Engineer: The target is the DUF3888 domain-containing protein from Solitalea canadensis: MKSRKYGFILVVILIFCLNYKDCFSQTMDSVRVYAVHMNILYRWSLTKALIPGAVEPIVLTDSNRLNKLYSSIIDSVRTGKGKKIKSNYPFDLRLYFEFFENGMVTKEIGFTAQNEMFVNRCLYPYDKQKLKCLDEYIPDLTVTLGVK

The starting antibody Fv, numbered sequentially along each chain, is: VH: QVQLQQSDAELVKPGASVKISCKASGYDFTDYEMHWVKQKPEQGLEWIGYIDPWDGDTKYNEKFKGKATLTADKSSSTAYMQLNSLTSEDSAVYFCKMYWLYYWGQGTTLTVSS VL: DIVMTQSQKFMSTSLGNRVSVTCKASQNINGVLAWFQQKPGQSPKTLIYSAKARLSGVPDRFTGSGSGTDFTLTINNVQSEDLAEYFCQQDNSSTSTFGGGTKLEIK

Here is the predicted structure of the unmutated complex.
Amino acid sequence: MKSRKYGFILVVILIFCLNYKDCFSQTMDSVRVYAVHMNILYRWSLTKALIPGAVEPIVLTDSNRLNKLYSSIIDSVRTGKGKKIKSNYPFDLRLYFEFFENGMVTKEIGFTAQNEMFVNRCLYPYDKQKLKCLDEYIPDLTVTLGVK
Amino acid sequence: QVQLQQSDAELVKPGASVKISCKASGYDFTDYEMHWVKQKPEQGLEWIGYIDPWDGDTKYNEKFKGKATLTADKSSSTAYMQLNSLTSEDSAVYFCKMYWLYYWGQGTTLTVSS
Amino acid sequence: DIVMTQSQKFMSTSLGNRVSVTCKASQNINGVLAWFQQKPGQSPKTLIYSAKARLSGVPDRFTGSGSGTDFTLTINNVQSEDLAEYFCQQDNSSTSTFGGGTKLEIK
């Protein structure tokens, strides 16, 4: 009983600190969103370096909505634990987010043609159907992506 | 906010060694490679190498193998570059920079003088 | 190694003019090109990444263009604060290389 009570308190503190840190440390002033149809075929992989040439970004600047957008991706679209990958992982992108804080990109989220999701250097499983949650913030996003 | 804070300027004698630090804040230190760059007046910029703070993997410009040693400490979010067997040719400003997003430290001036 | 060439070491212009700084790679670098500005006594400041993407807070008079091996930084409506040296950099391979720089002077 004592170790279970102590372990519960530690877990609650960790959950609060993680949620508190995410909410409190989010000073995002904009996001750039690059979106193309998930099933488009390109001659070469659509990397982070090439996607800005393929589509004009959608830019969002309302900081309250940016925090909610980020939370929707992390808490609703993402479905499990991450796995670290090498920084040169060969992504083939269809949806790509760059979150800016004070003029600098500090968070990157990407979705690939191979149904992969990453946050910075972590791959995560995700629920493709829950991308519809993001239409509230980015009108017609799932129409653009070709996701039903 | 992303910040790369480098150690203070160094004045050292030929043959000595020096260790320059680069402390990262405002992002997860293990998310990106840390790169090092040398700048001499009138000679432009030279890439020294990188370290991946996640697993300690390194890559060096062949010119700097044996001269530079790159390390990282996850617990302090700090990357280090050690320069050995210093000569006047090593006098330069040294920058750390974060890969992909191209954020730069403020530079550390090294002067090697007898 | 991929050689990055900035053929013009010096350029002169007047306030309000348009200038183009060029950079040529010895082989295809798959769009992994950055432009940065360096003023005397300062660290470099990134202007453009991924060849065309402007970093947030960089004035829209700075534009990047080009693909493959030929890249251009264009400065429209040149201002007095644009007096600096401009470098390109590639990071496509396991090694990184820089252009020799182009110093912009304002008459």

Analyst: All structures and binding effects here are computed, not measured, and may be mistaken.

Engineer: Is VH D28S likely to gain or lose affinity?

Analyst: Likely to lose a great deal. VH D28, in CDR-H1, forms a salt bridge with target K84, and the mutant has no reliable pose. Serine is shorter and uncharged, so the lost charge pair is a plausible cause. The starting design remains the incumbent.

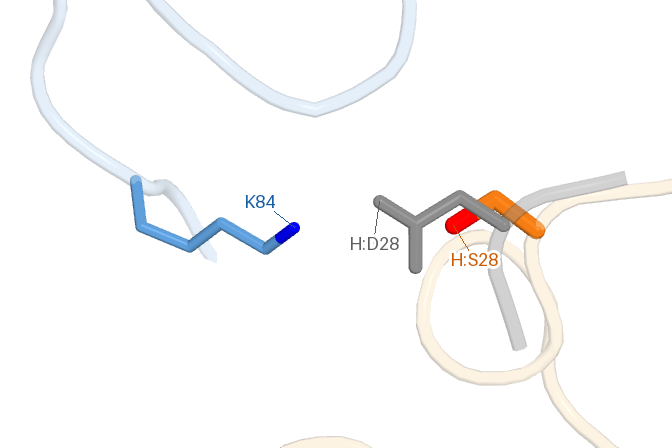
VH D28S beside target K84, with the old side chain gray, the new one orange and the target blue. Each close-up shows one of several predicted models, with close polar atoms joined by dashes; the text follows the consensus of the predictions, so the two can differ.

Engineer: Do VH D28E, VH D52T and VL R54D weaken or strengthen the grip?

Analyst: They weaken it sharply in the prediction, leaving the pose uncertain. The mutations lengthen the acid facing target K84, remove a CDR-H2 salt bridge to target R121, and reverse the charge of a CDR-L2 residue that makes a backbone hydrogen bond with target R32. Their effects cannot be separated.

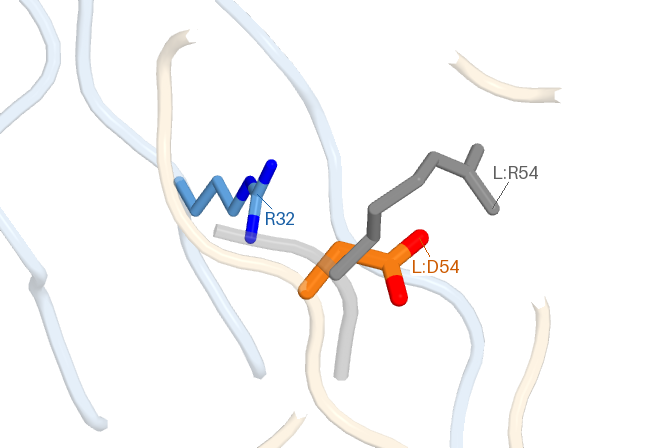
VL R54D near target R32, overlaid on the earlier pose.

Engineer: Is binding enhanced by VH T30E with VH Y103M?

Analyst: Yes, predicted binding improves, and this becomes the incumbent. VH E30 loses threonine's hydrogen bond to target K84 but keeps the backbone bond to target R121. In CDR-H3, methionine rests against target M104 as tyrosine did. VL V32 also gains contact with target L50, and VL Y49 with target P52. An extra acid near basic residues may help, as may a flexible hydrophobic side chain, but neither is tested alone.

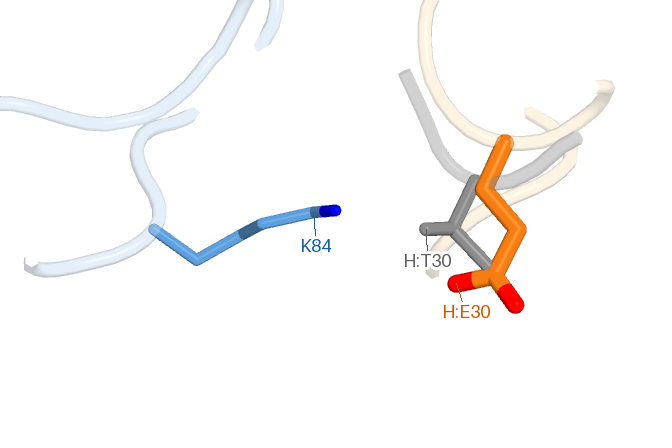
VH T30E beside target K84.

Engineer: What is the consequence of VH W54D with VH W100G?

Analyst: Greatly reduced predicted binding, with no dependable pose. VH W54 lies against target K84 and R121, and VH W100 against target K48 and A49. Removing both large rings probably strips away too much packing surface.

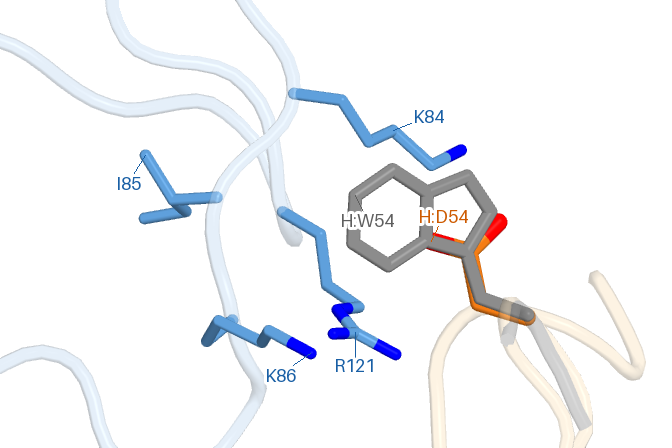
VH W54D overlaid on the earlier pose, with target K84, I85, K86 and R121.

Engineer: Does VH L101P bind less or more avidly than the incumbent?

Analyst: Far less avidly, the model suggests, and it cannot place the antibody with confidence. The leucine in CDR-H3 contacts target V105. Proline shortens that reach and restricts the backbone, which this version of the antibody may not accommodate.

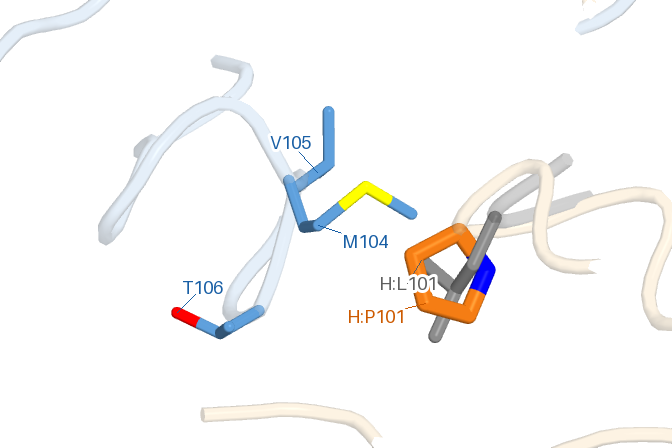
VH L101P with target M104, V105 and T106.

Engineer: How does the combination of VH E33D, VH L101P and VL N92K rank?

Analyst: Above the incumbent in predicted binding, so all three carry forward. VH D33 keeps the hydrogen bond to target S87 with less packing, and VH P101 retains contact with target V105. VL position 92 has no lasting contact before or after. VH W100 shifts from target K48 and A49 to V105, while VH Y32 stops packing against target E108. The proline's effect evidently depends on its companions, though the contacts do not show which one matters.

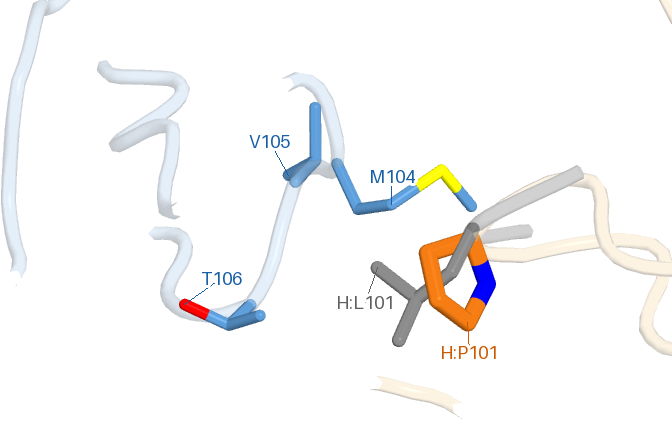
VH L101P in the combined design, with target M104, V105 and T106.

Engineer: Would VH D33K, VL A53F and VL S56Y gain or lose affinity?

Analyst: They are expected to lose heavily, and no convincing pose emerges. Lysine replaces the acid bonded to target S87. Aromatic rings replace two small CDR-L2 residues, VL A53 against target P52 and VL S56 against target F100 and G103. Charge reversal or crowding could be responsible.

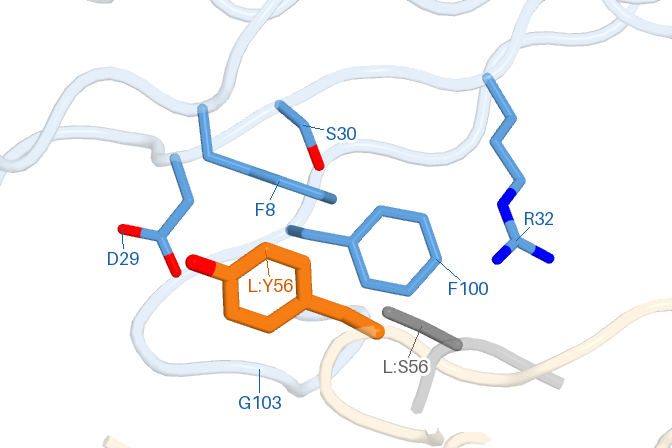
VL S56Y with target F8, D29, S30, R32, F100 and G103.

Engineer: What does VL V32A do to the grip?

Analyst: It weakens the predicted grip greatly. This CDR-L1 valine nestles against target A49 and L50, which alanine hardly reaches. That small hydrophobic patch seems to need valine's extra methyl groups in this setting.

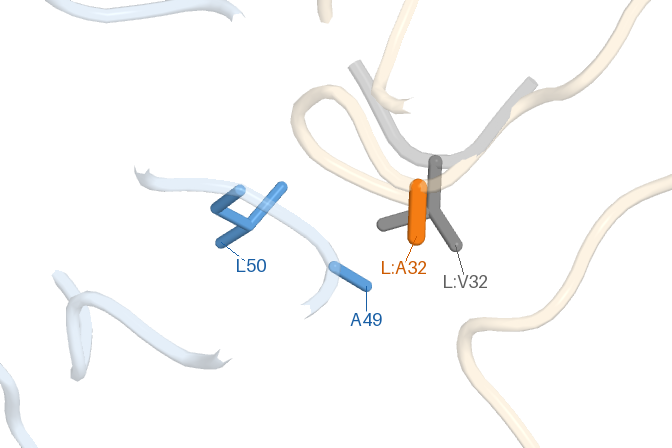
VL V32A beside target A49 and L50.

Engineer: Does VL L55A enhance binding?

Analyst: Yes, by prediction, and it becomes the incumbent. The CDR-L2 leucine only grazes target R32 and G103, and alanine grazes just R32. The gains appear elsewhere: VH V2 meets target M104, VH Y32 again packs against target E108, and VH W100 hydrogen-bonds to that glutamate. Trimming the leucine may let the heavy chain settle more closely.

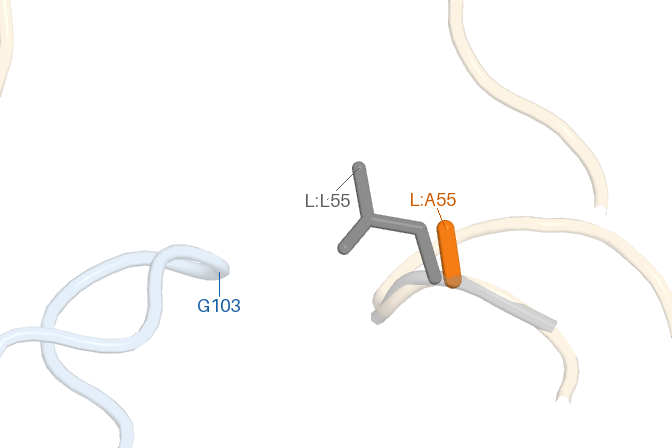
VL L55A near target G103.

Engineer: What follows from VH E30D, VH D57Q and VL S50M?

Analyst: Predicted binding falls steeply, with no trustworthy pose. VH E30, which has the backbone bond to target R121, is shortened, and VH D57 loses the charge behind its salt bridge to target K86. VL S50, which touches target P52 and hydrogen-bonds to the backbone of target A49, loses its hydroxyl. Any of these might contribute.

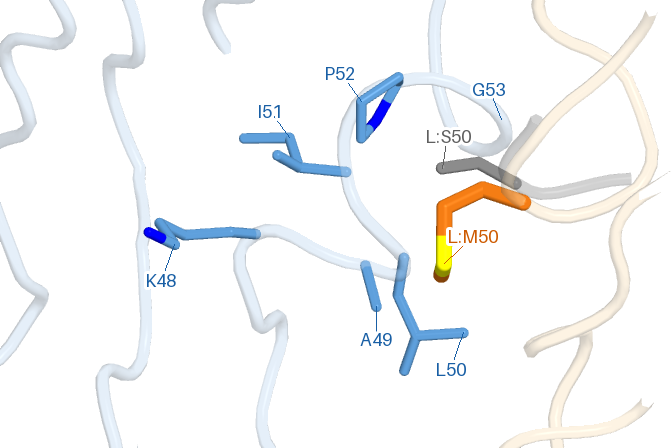
VL S50M overlaid on the earlier pose, with target K48 through G53.

Engineer: Is the design with VH W54D and VL S56Y less or more avid?

Analyst: Less avid, as modelled. VH D54 still touches target K84 and adds a salt bridge to it, but loses tryptophan's contact with target R121. VL Y56 meets target F100 and G103 as serine did. Meanwhile, VH Y32 loses its packing with target E108, and VH W100 loses its bond to E108 and its contact with target E98. The new charge pair apparently cannot offset these losses.

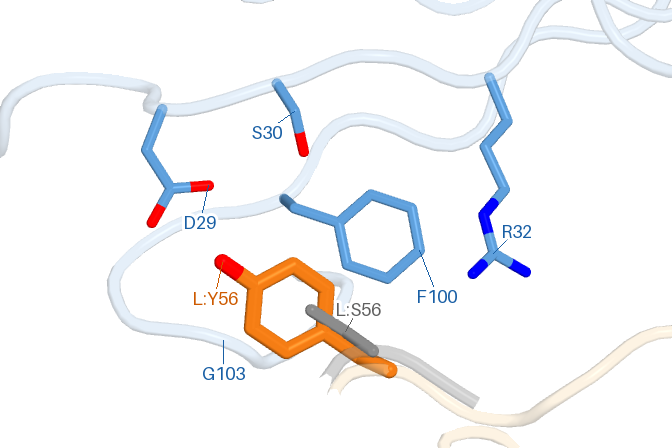
VL S56Y with target D29, S30, R32, F100 and G103.

Engineer: Where does VL S50Y rank?

Analyst: Far below the incumbent in the predictions, without a settled pose. Tyrosine has a hydroxyl too, but holds it much farther out, so it probably cannot reproduce serine's bond to the target A49 backbone and may crowd target P52.

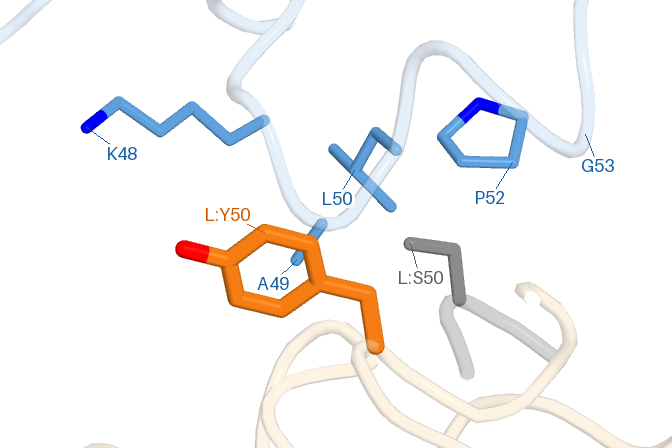
VL S50Y with target K48, A49, L50, P52 and G53.

Engineer: Do VH W100P, VL V32A and VL S93G gain or lose affinity?

Analyst: Likely neither; affinity probably holds, and the incumbent stays. VH W100 contacts target E98, V105 and E108 and hydrogen-bonds to the last, whereas proline makes no stable contact. VL A32 scarcely reaches target A49 and L50, and VL position 93 has no persistent contact either way. The contacts do not explain why such losses are tolerated.

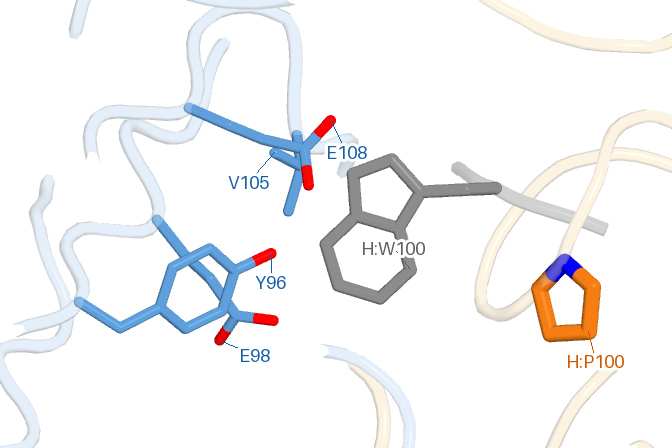
VH W100P with target Y96, E98, V105 and E108.

Engineer: Does VL A53F alone weaken or strengthen the grip?

Analyst: The computed grip is much weaker, and the pose is unresolved. Alanine already touches target P52, in a helix, so there is probably no room for a phenyl ring.

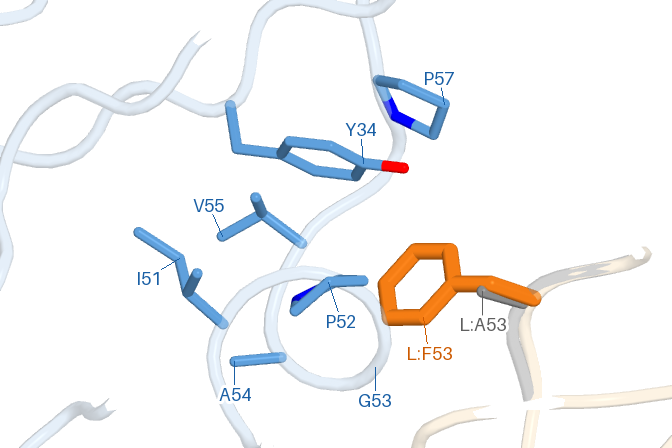
VL A53F overlaid on the earlier pose, with target Y34, I51 through V55, and P57.

Engineer: Is binding enhanced by VH W54E?

Analyst: No, it is predicted to be greatly diminished, with no clear pose. An acid might seem suited to target K84 and R121, but their long side chains also offer surface for a flat ring to cover. As with aspartate earlier, charge seems a poor substitute for that packing.

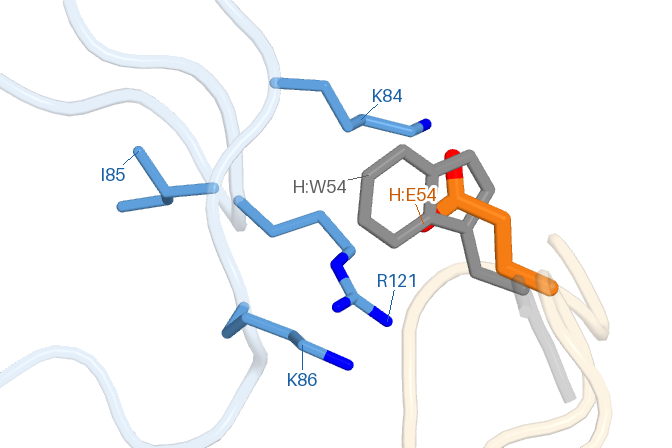
VH W54E overlaid on the earlier pose, with target K84, I85, K86 and R121.

Engineer: How would you summarise the effect of VH D33L?

Analyst: Much reduced binding is expected, and the model finds no firm placement. Leucine is close to aspartate in size but cannot hydrogen-bond to target S87. Both glutamate and aspartate make that bond, suggesting the site needs an acceptor.

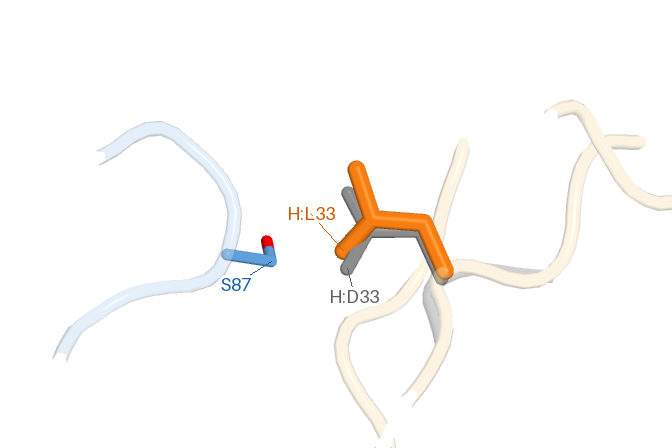
VH D33L overlaid on the earlier pose, with target S87.

Engineer: Does the design with VL V32A and VL S93G bind less or more avidly?

Analyst: Far less avidly, according to the model. Alanine again gives up most of the contact with target A49 and L50, and glycine adds no lasting contact. VH D31 gains contact with target R121 and VH W54 with target K86, but VH Y32 loses its packing against target E108. The same pair is tolerated alongside VH W100P, so that proline appears to compensate, for reasons the contacts leave open.

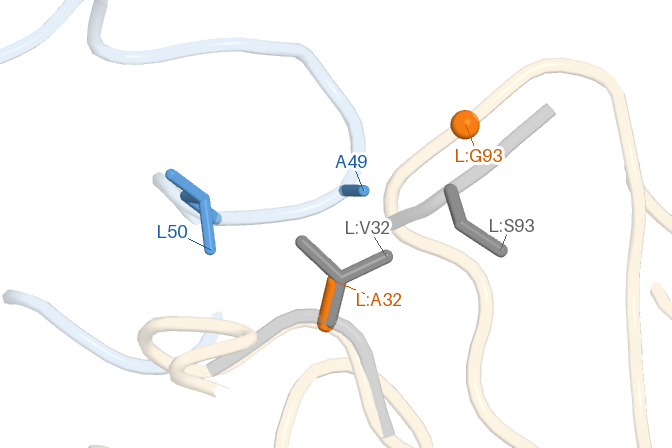
VL V32A and VL S93G, with target A49 and L50.

Engineer: Which design is best overall, and what does this target want?

Analyst: The best carries VH T30E, E33D, L101P and Y103M with VL L55A and N92K. It is predicted to bind far better than the start, with a confidently modelled interface. Its sequence is: VH: QVQLQQSDAELVKPGASVKISCKASGYDFEDYDMHWVKQKPEQGLEWIGYIDPWDGDTKYNEKFKGKATLTADKSSSTAYMQLNSLTSEDSAVYFCKMYWPYMWGQGTTLTVSS VL: DIVMTQSQKFMSTSLGNRVSVTCKASQNINGVLAWFQQKPGQSPKTLIYSAKARASGVPDRFTGSGSGTDFTLTINNVQSEDLAEYFCQQDKSSTSTFGGGTKLEIK

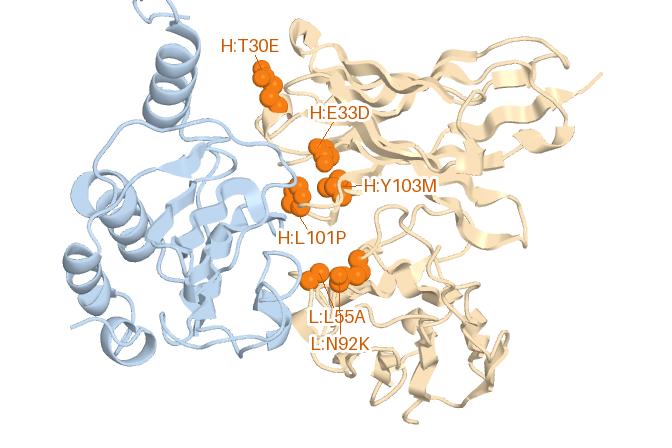
The final complex, with the target pale blue, the binder pale orange and side chains changed from the start as orange spheres.

Analyst: The predictions favor acids around an aromatic ring at the target's basic loops: VH D52 pairs with target R121, VH D55 and D57 with target K86, and VH W54 covers target K84 and R121. They also favor a hydrogen-bond acceptor at VH 33 for target S87. VH D28 matters in the starting design, although its salt bridge is absent from the final model.

Target M104 and V105 take hydrophobic contacts from VH P101 and M103, though that proline is favored only in combination. Target E108 takes hydrogen bonds from VH Y32 and W100, with the tryptophan replaceable in one context. On the light chain, VL Y49 bonds to target R32 and E98, and the predictions favor valine at VL 32 against target A49 and L50, small residues at VL 50 and 53 beside target P52, and alanine at VL 55.

They disfavor an acid at VH 54, leucine at VH 33, aromatic bulk at VL 50 or 53, and trimming VL V32 on its own.